Client: The target is the CutA1 divalent ion tolerance protein from Actinomycetes: MCQVSDYVQVSTAAPSRDVAVELAQQAVGRRLAAGAQIVGPVTSVFWHLGEQGVGEEWQVLLYTTLARYPDLEACLHQAHPWTSPQVTAVPVVKGATGYLNWVSRTVDDA

The starting nanobody, numbered sequentially along the chain, is: QVQLVESGGGLVQPGRSLRLSCAASGYTGEIYLMAWYRQAPGKQRELVASIYSSGVTAYADSVKGRFTISRDNGKNTVYLQMNSLKPEDTAVYYCNVNTEDYWGQGTQVTVSS

Modelled complex:
Amino acid sequence: MCQVSDYVQVSTAAPSRDVAVELAQQAVGRRLAAGAQIVGPVTSVFWHLGEQGVGEEWQVLLYTTLARYPDLEACLHQAHPWTSPQVTAVPVVKGATGYLNWVSRTVDDA
Amino acid sequence: QVQLVESGGGLVQPGRSLRLSCAASGYTGEIYLMAWYRQAPGKQRELVASIYSSGVTAYADSVKGRFTISRDNGKNTVYLQMNSLKPEDTAVYYCNVNTEDYWGQGTQVTVSS
């Protein structure tokens, strides 16, 4: 039996730093995520139209509650220039109580 | 209901220019992102260019330097200036708002000698 975490780290990828910043600002500004970090550039290896490609992308890491995830996902889909972007969540297995409480207050204070 | 009306397409010779426009109406909420997609016969629809209300833009590699996207936030209208057109630019062009799964009729661009 697996326990479900109340907190998630959400990841999406952007084609440029400026787009990554736009996504982060939309998510954080609407209090759908408590904070975001942008990591990049990263090398991305992928399949596109049956061919393998290599490109440069920027990852956006977002922290929120499991309860807010559906709204965050919808926000990211609306703001993302791609029709099928990566939007994935991994559970926060453990975290410092003060930080996790801050996450809850920030996204619940909307 | 949302209506997207694309215009400005046509038949042109290689090396010429066209300017597409698209007006969005009936959208509830804020339009953060406007974009142009295109679909050639037998191919999947692909992103051409996008522009945020902030003015941040992104372009597909195949059109970078030749196409310029712009928008009029007051009219919810997006434009695509297409310079130095090539036969491979031949497609139906569609605009889109907020990456929603709603599409207009599109406007045909044909580049042929």

Consultant: All structures and binding effects here come from computation, and none has been measured.

Client: What happens with valine in place of the binder's Tyr52?

Consultant: The modelled interaction gets much weaker. In CDR2, Tyr52 lies against the target's Val19 and Glu22 and hydrogen-bonds to its Ala79 backbone. Valine is short and has no polar group, so it probably cannot bridge them, and the candidate has no reliable binding position.

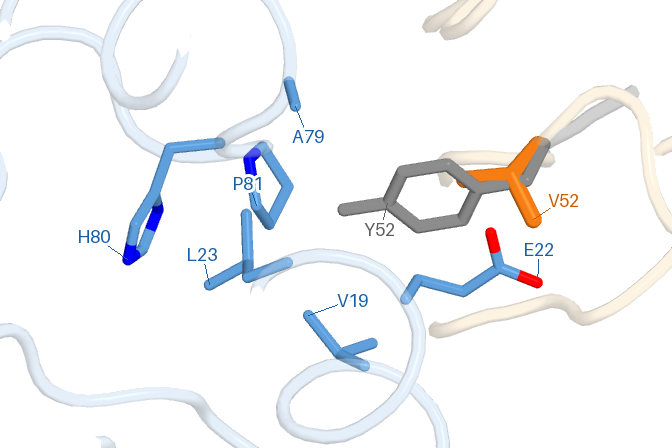
Valine (orange) in place of Tyr52 (gray), overlaid on the parent's pose near target Val19, Glu22 and Ala79 (blue). Only one of the repeated predictions is pictured each time, with dashes for its possible hydrogen bonds; a bond that most other predictions lack is treated as absent in the text.

Client: And leucine in place of Asn98, in CDR3?

Consultant: That greatly weakens the modelled interaction. Asn98 rests against the target's Gln78, whereas with leucine the nanobody's placement becomes uncertain. A greasy side chain may suit this polar neighbour poorly.

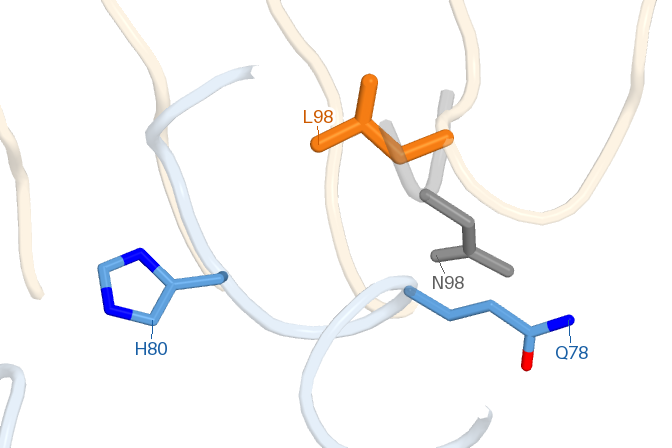
Leucine in place of Asn98, with target Gln78 and His80.

Client: Next door, what about tryptophan in place of Thr99?

Consultant: The modelled interaction is far weaker. Thr99 hydrogen-bonds to the backbone of the target's His80 and touches its Thr83. No dependable complex emerges with tryptophan, perhaps because its broad, rigid rings cannot fit against that loop.

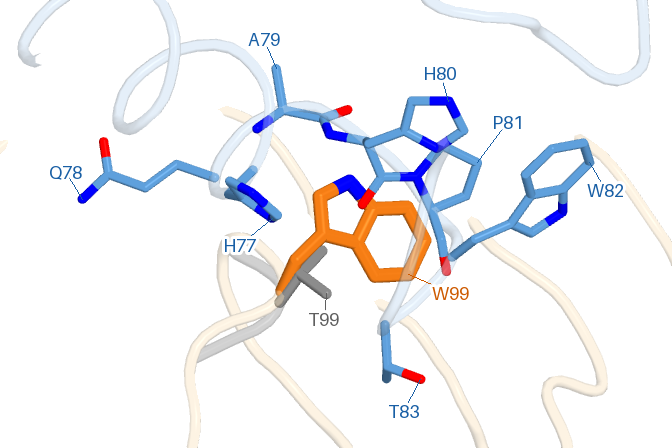
Tryptophan in place of Thr99, overlaid on the parent's pose beside target residues His77 to Thr83.

Client: How does lysine in place of Tyr27 fare?

Consultant: The modelled interaction hardly changes, so the parent sequence stays. This CDR1 tyrosine only grazes the target's Gln78, and lysine makes no lasting contact. There seems to be little to lose here.

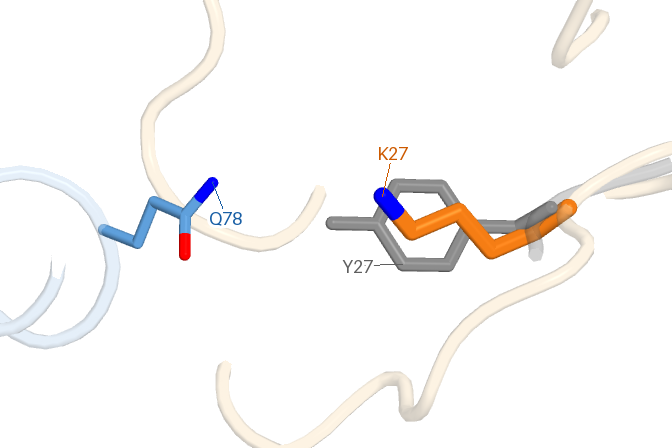
Lysine in place of Tyr27, with target Gln78.

Client: And leucine in place of Tyr27?

Consultant: The modelled interaction is about the same, and the mutation is not kept. Leucine also stays clear of the target. The binder's Tyr32 gains contact and a hydrogen bond with the target's Arg30, without evident benefit.

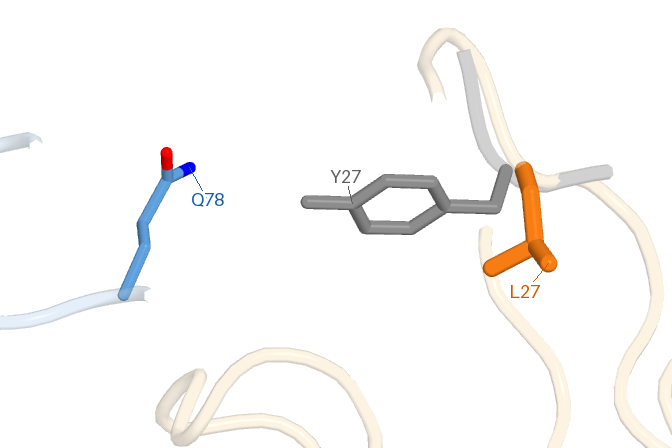
Leucine in place of Tyr27, with target Gln78.

Client: What does leucine in place of Tyr32 do?

Consultant: It strengthens the modelled interaction and joins the parent sequence. In CDR1, Tyr32 leans on the target's Gln26; leucine keeps that contact and adds the target's Ala79, although the binder's Val56 loses touch with target Glu22. A compact hydrophobic side chain plausibly fits better between these helical residues.

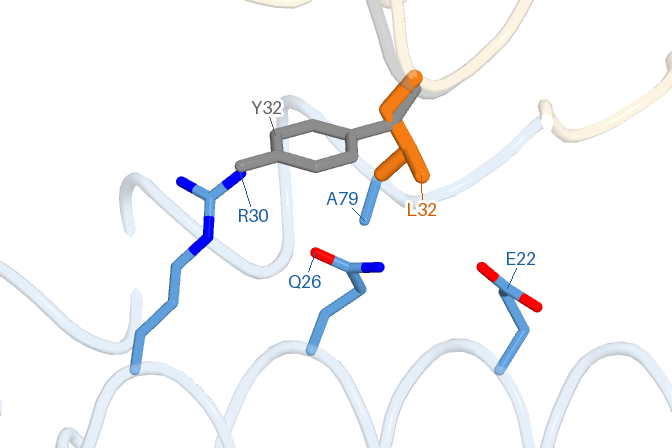
Leucine in place of Tyr32, with target Glu22, Gln26, Arg30 and Ala79.

Client: With Leu32 carried forward, what about phenylalanine in place of Tyr52?

Consultant: The modelled interaction gets weaker. The ring still meets the target's Val19, Glu22 and Ala79, but without the hydroxyl, the hydrogen bond to the Ala79 backbone disappears. The binder's Leu32 also trades target Gln26 for Arg30. This suggests the hydrogen bond matters in addition to the ring.

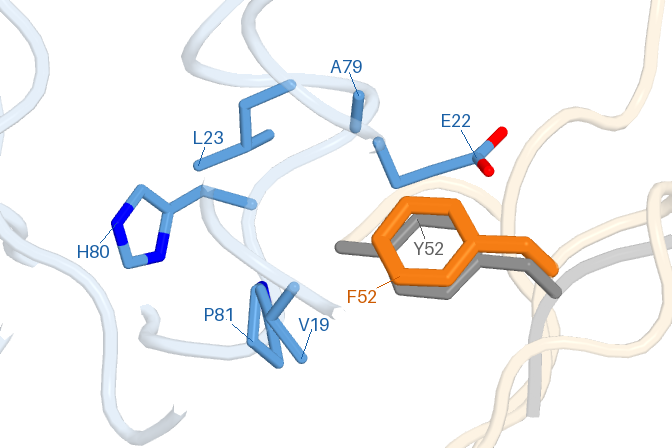
Phenylalanine in place of Tyr52, with target Val19, Glu22 and Ala79.

Client: And glutamine in place of Tyr52?

Consultant: A much weaker modelled interaction results, with no trustworthy binding arrangement. Glutamine can donate hydrogen bonds, but it probably lacks the reach and flat surface with which tyrosine covers the target's Val19, Glu22 and Ala79.

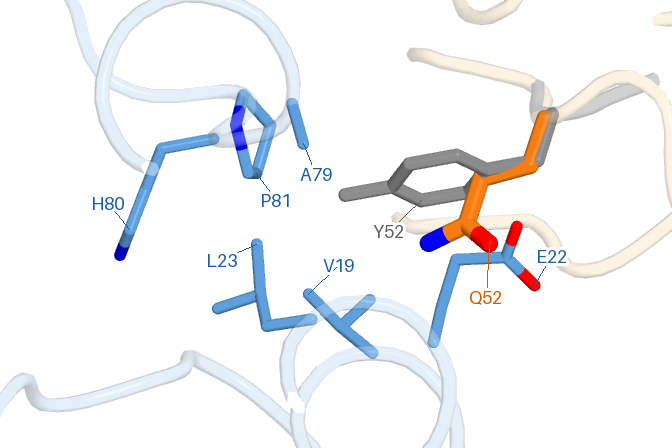
Glutamine in place of Tyr52, overlaid on the parent's pose near target Val19, Glu22 and Ala79.

Client: Further along CDR2, what about histidine in place of Val56?

Consultant: The modelled interaction weakens sharply. Val56 sits against Asp18 and Val19 on a target helix, while the histidine candidate cannot be placed with confidence. A larger, more polar ring may crowd that spot.

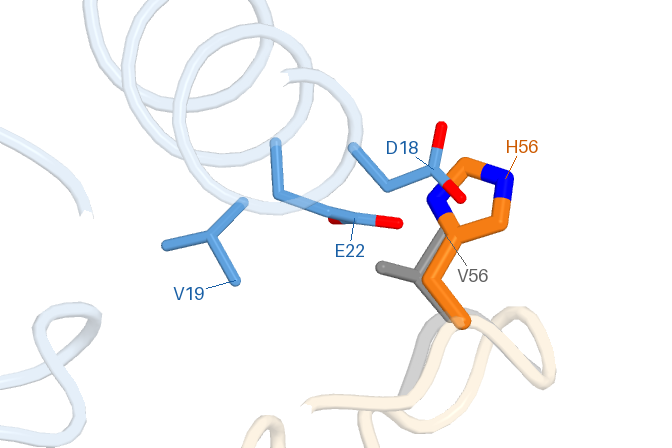
Histidine in place of Val56, with target Asp18, Val19 and Glu22.

Client: And alanine in place of Val56?

Consultant: The modelled interaction is weaker. Alanine still touches the target's Asp18 but no longer its Val19, and the binder's Glu100 loses its hydrogen bond to target Gln78. Valine seems about the right size, offering hydrophobic contact without histidine's bulk.

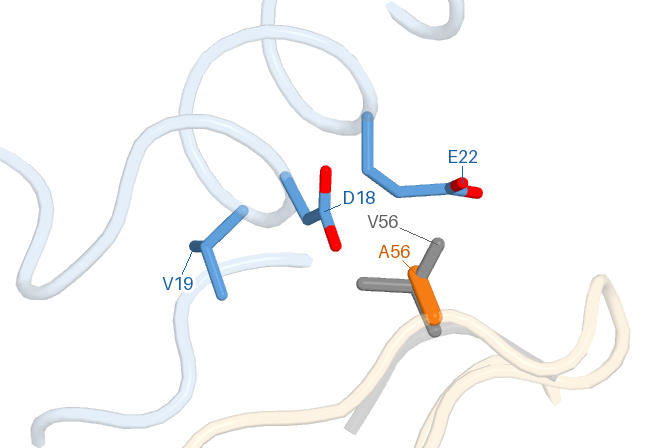
Alanine in place of Val56, with target Asp18, Val19 and Glu22.

Client: What comes of arginine in place of Ser50?

Consultant: It makes the modelled interaction far weaker. This CDR2 serine just brushes the target's Pro81, and arginine leaves the complex poorly defined. Light contact need not mean spare room: a long, charged side chain may be hard to accommodate there.

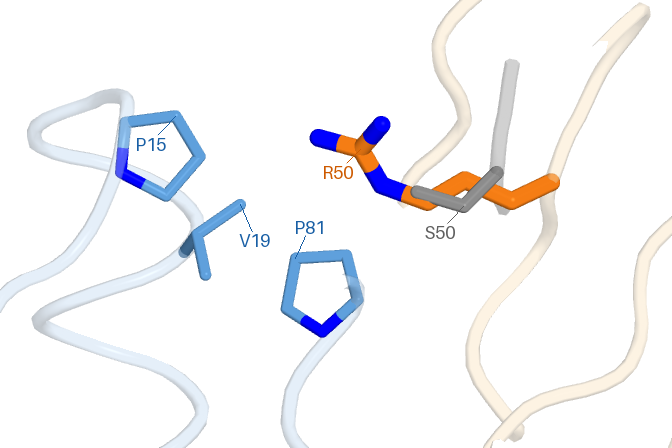
Arginine in place of Ser50, with target Pro15, Val19 and Pro81.

Client: In CDR1, what about aspartate in place of Leu33?

Consultant: The modelled interaction loses a great deal of strength. Leu33 lies against the target's Pro81, and aspartate yields no convincing docked structure. The likely cost is burying a charge against a nonpolar proline ring.

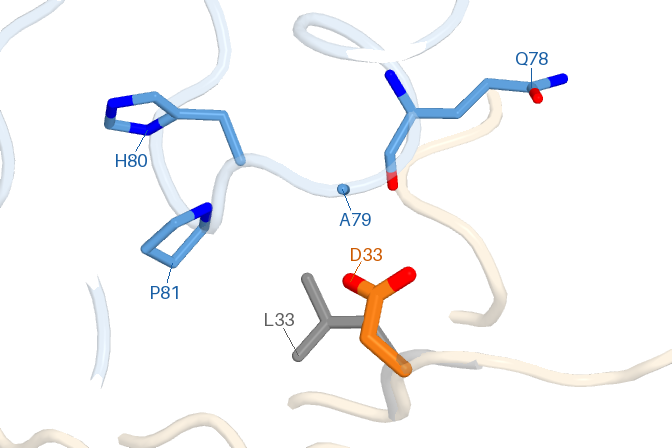
Aspartate in place of Leu33, overlaid on the parent's pose beside target residues Gln78 to Pro81.

Client: How about leucine in place of Tyr52?

Consultant: That weakens the modelled interaction. Leucine touches the target's Glu22 and Ala79 but gives up Val19 and the backbone hydrogen bond. Other contacts rearrange, with the binder's Leu33 and Tyr37 both letting go of target Pro81. Hydrophobic bulk apparently replaces only part of what tyrosine provides.

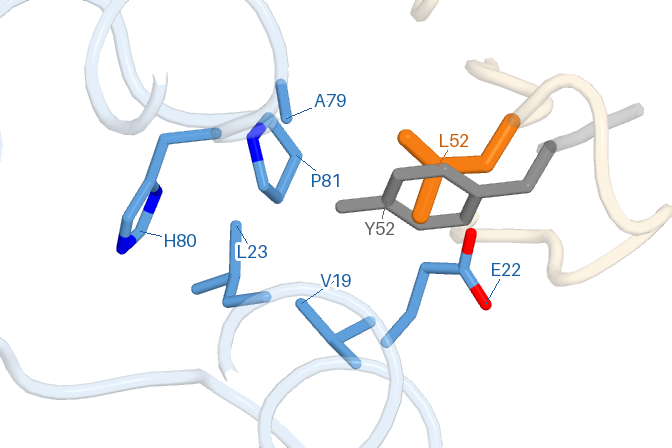
Leucine in place of Tyr52, with target Val19, Glu22, Ala79 and Pro81.

Client: And glutamine in place of Asn98?

Consultant: The modelled interaction holds roughly steady, so the parent sequence keeps asparagine. Both side chains now only skim the target's Gln78, though the binder's Glu100 loses its hydrogen bond to that residue. Either amide seems acceptable, but such light contact doesn't explain why leucine cost so much.

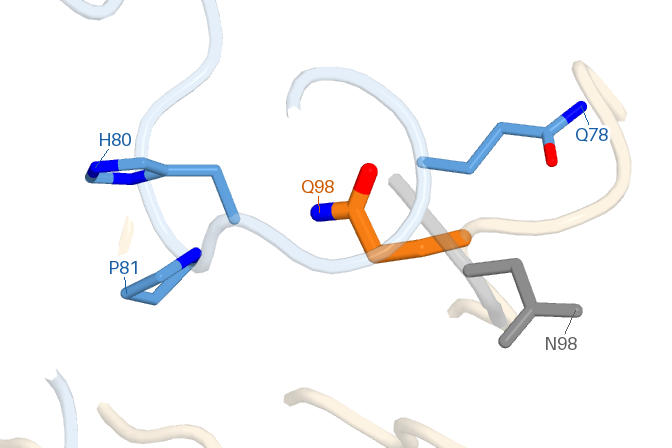
Glutamine in place of Asn98, with target Gln78, His80 and Pro81.

Client: What about serine in place of Leu33?

Consultant: The modelled interaction comes out weaker. Serine exchanges leucine's contact with the target's Pro81 for a hydrogen bond to its Gln78 backbone, and the binder's Leu32 also reaches Gln78. These gains apparently fail to replace the hydrophobic side chain, though neutral serine costs less than aspartate.

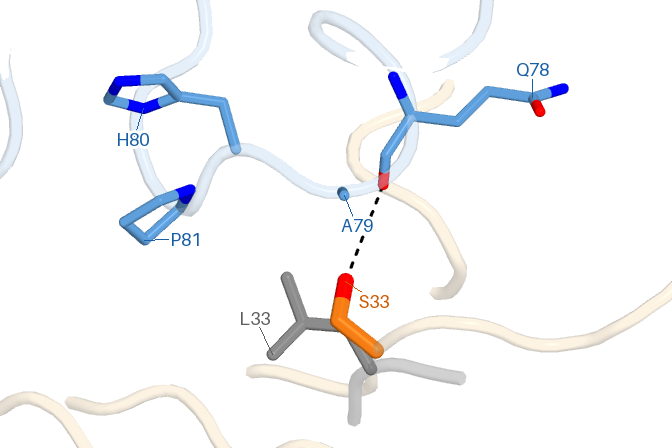
Serine in place of Leu33, with target residues Gln78 to Pro81.

Client: And tryptophan in place of Tyr52?

Consultant: There is little change in the modelled interaction, and tyrosine stays. Tryptophan keeps contact with the target's Val19 and Glu22, adds Pro81, and preserves the hydrogen bond to the Ala79 backbone, presumably through its ring NH. Some neighbouring contacts slip, including the binder's Leu32 with target Gln26. The position appears to want an aromatic ring that also donates a hydrogen bond.

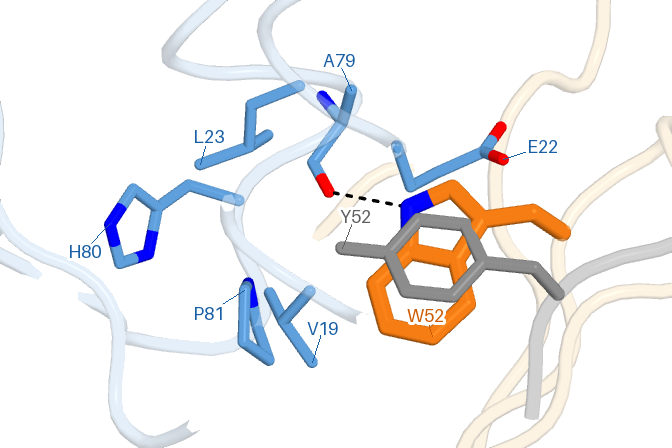
Tryptophan in place of Tyr52, with target Val19, Glu22, Ala79 and Pro81.

Client: What happens with tyrosine in place of Ala58?

Consultant: The modelled interaction gets stronger, and the parent sequence takes on this mutation. The CDR2 alanine scarcely reaches the target's Val19, whereas tyrosine spreads over its Pro15, Ser16 and Val19. The binder's Val56 also regains target Glu22. The ring probably covers surface that alanine leaves unused.

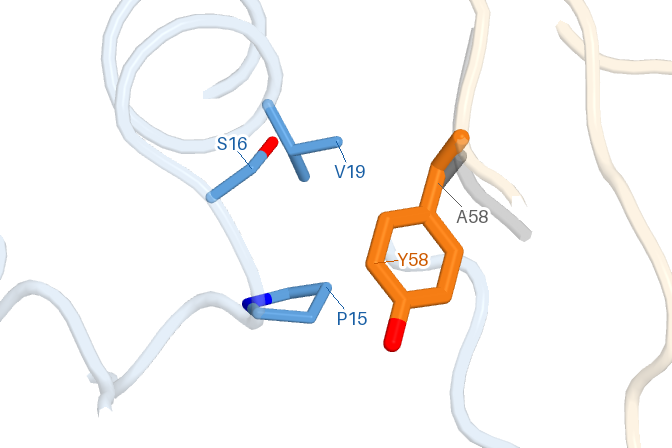
Tyrosine in place of Ala58, with target Pro15, Ser16 and Val19.

Client: With Leu32 and Tyr58 present, what about lysine in place of Thr99?

Consultant: This gives a stronger modelled interaction and is kept. Threonine hydrogen-bonds to the target's His80 backbone and touches Thr83; lysine bonds to the backbone of His77, His80 and Trp82. Its flexible chain can probably deliver a positive charge to carbonyl oxygens where tryptophan would not fit. Meanwhile, the binder's Tyr58 gains contact with target Pro81 and a hydrogen bond to Trp82, while the binder's Leu33 and Tyr37 lose their target contacts.

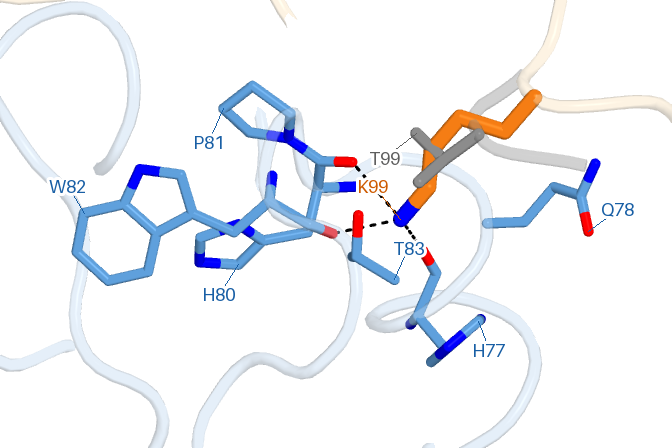
Lysine in place of Thr99, with target His77, His80, Trp82 and Thr83.

Client: Which design comes out best overall?

Consultant: The one combining Leu32, Tyr58 and Lys99, whose modelled interaction is far stronger than the starting nanobody's, with a confidently predicted interface. Its sequence is: QVQLVESGGGLVQPGRSLRLSCAASGYTGEILLMAWYRQAPGKQRELVASIYSSGVTYYADSVKGRFTISRDNGKNTVYLQMNSLKPEDTAVYYCNVNKEDYWGQGTQVTVSS

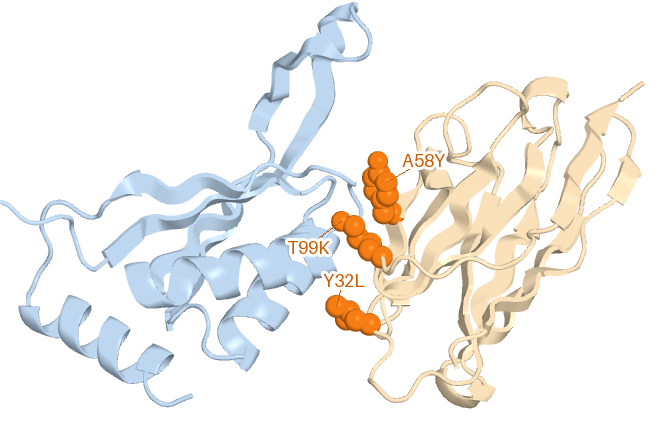
The final complex, with the target pale blue, the binder pale orange and the mutated side chains as orange spheres.

Client: So what does this target want from a binder?

Consultant: The predictions favor covering the target's helical face from Asp18 to Gln26 together with its stretch from His77 to Trp82. At binder position 52, they favor tyrosine or tryptophan, lying against target Val19 and Glu22 and hydrogen-bonding to the Ala79 backbone. Lysine at binder position 99 engages the backbone where that helix runs into a loop, and tyrosine at 58 covers target Pro15, Pro81 and Trp82.

Compact hydrophobic side chains suit binder positions 32 and 56: leucine against target Gln26 and Ala79, and valine against Asp18 and Val19. In support, the binder's Leu47 meets target Pro81, its Ser54 hydrogen-bonds to Glu22, and its Asn98 backbone bonds to Gln78. Binder position 27 appears tolerant.

On the binder, the predictions argue against losing the ring or the hydrogen-bond donor at 52, histidine or alanine at 56, arginine at 50, leucine at 98 and tryptophan at 99. They also favor leucine over aspartate or serine at 33, although that comparison comes from designs in which Leu33 still touches the target's Pro81.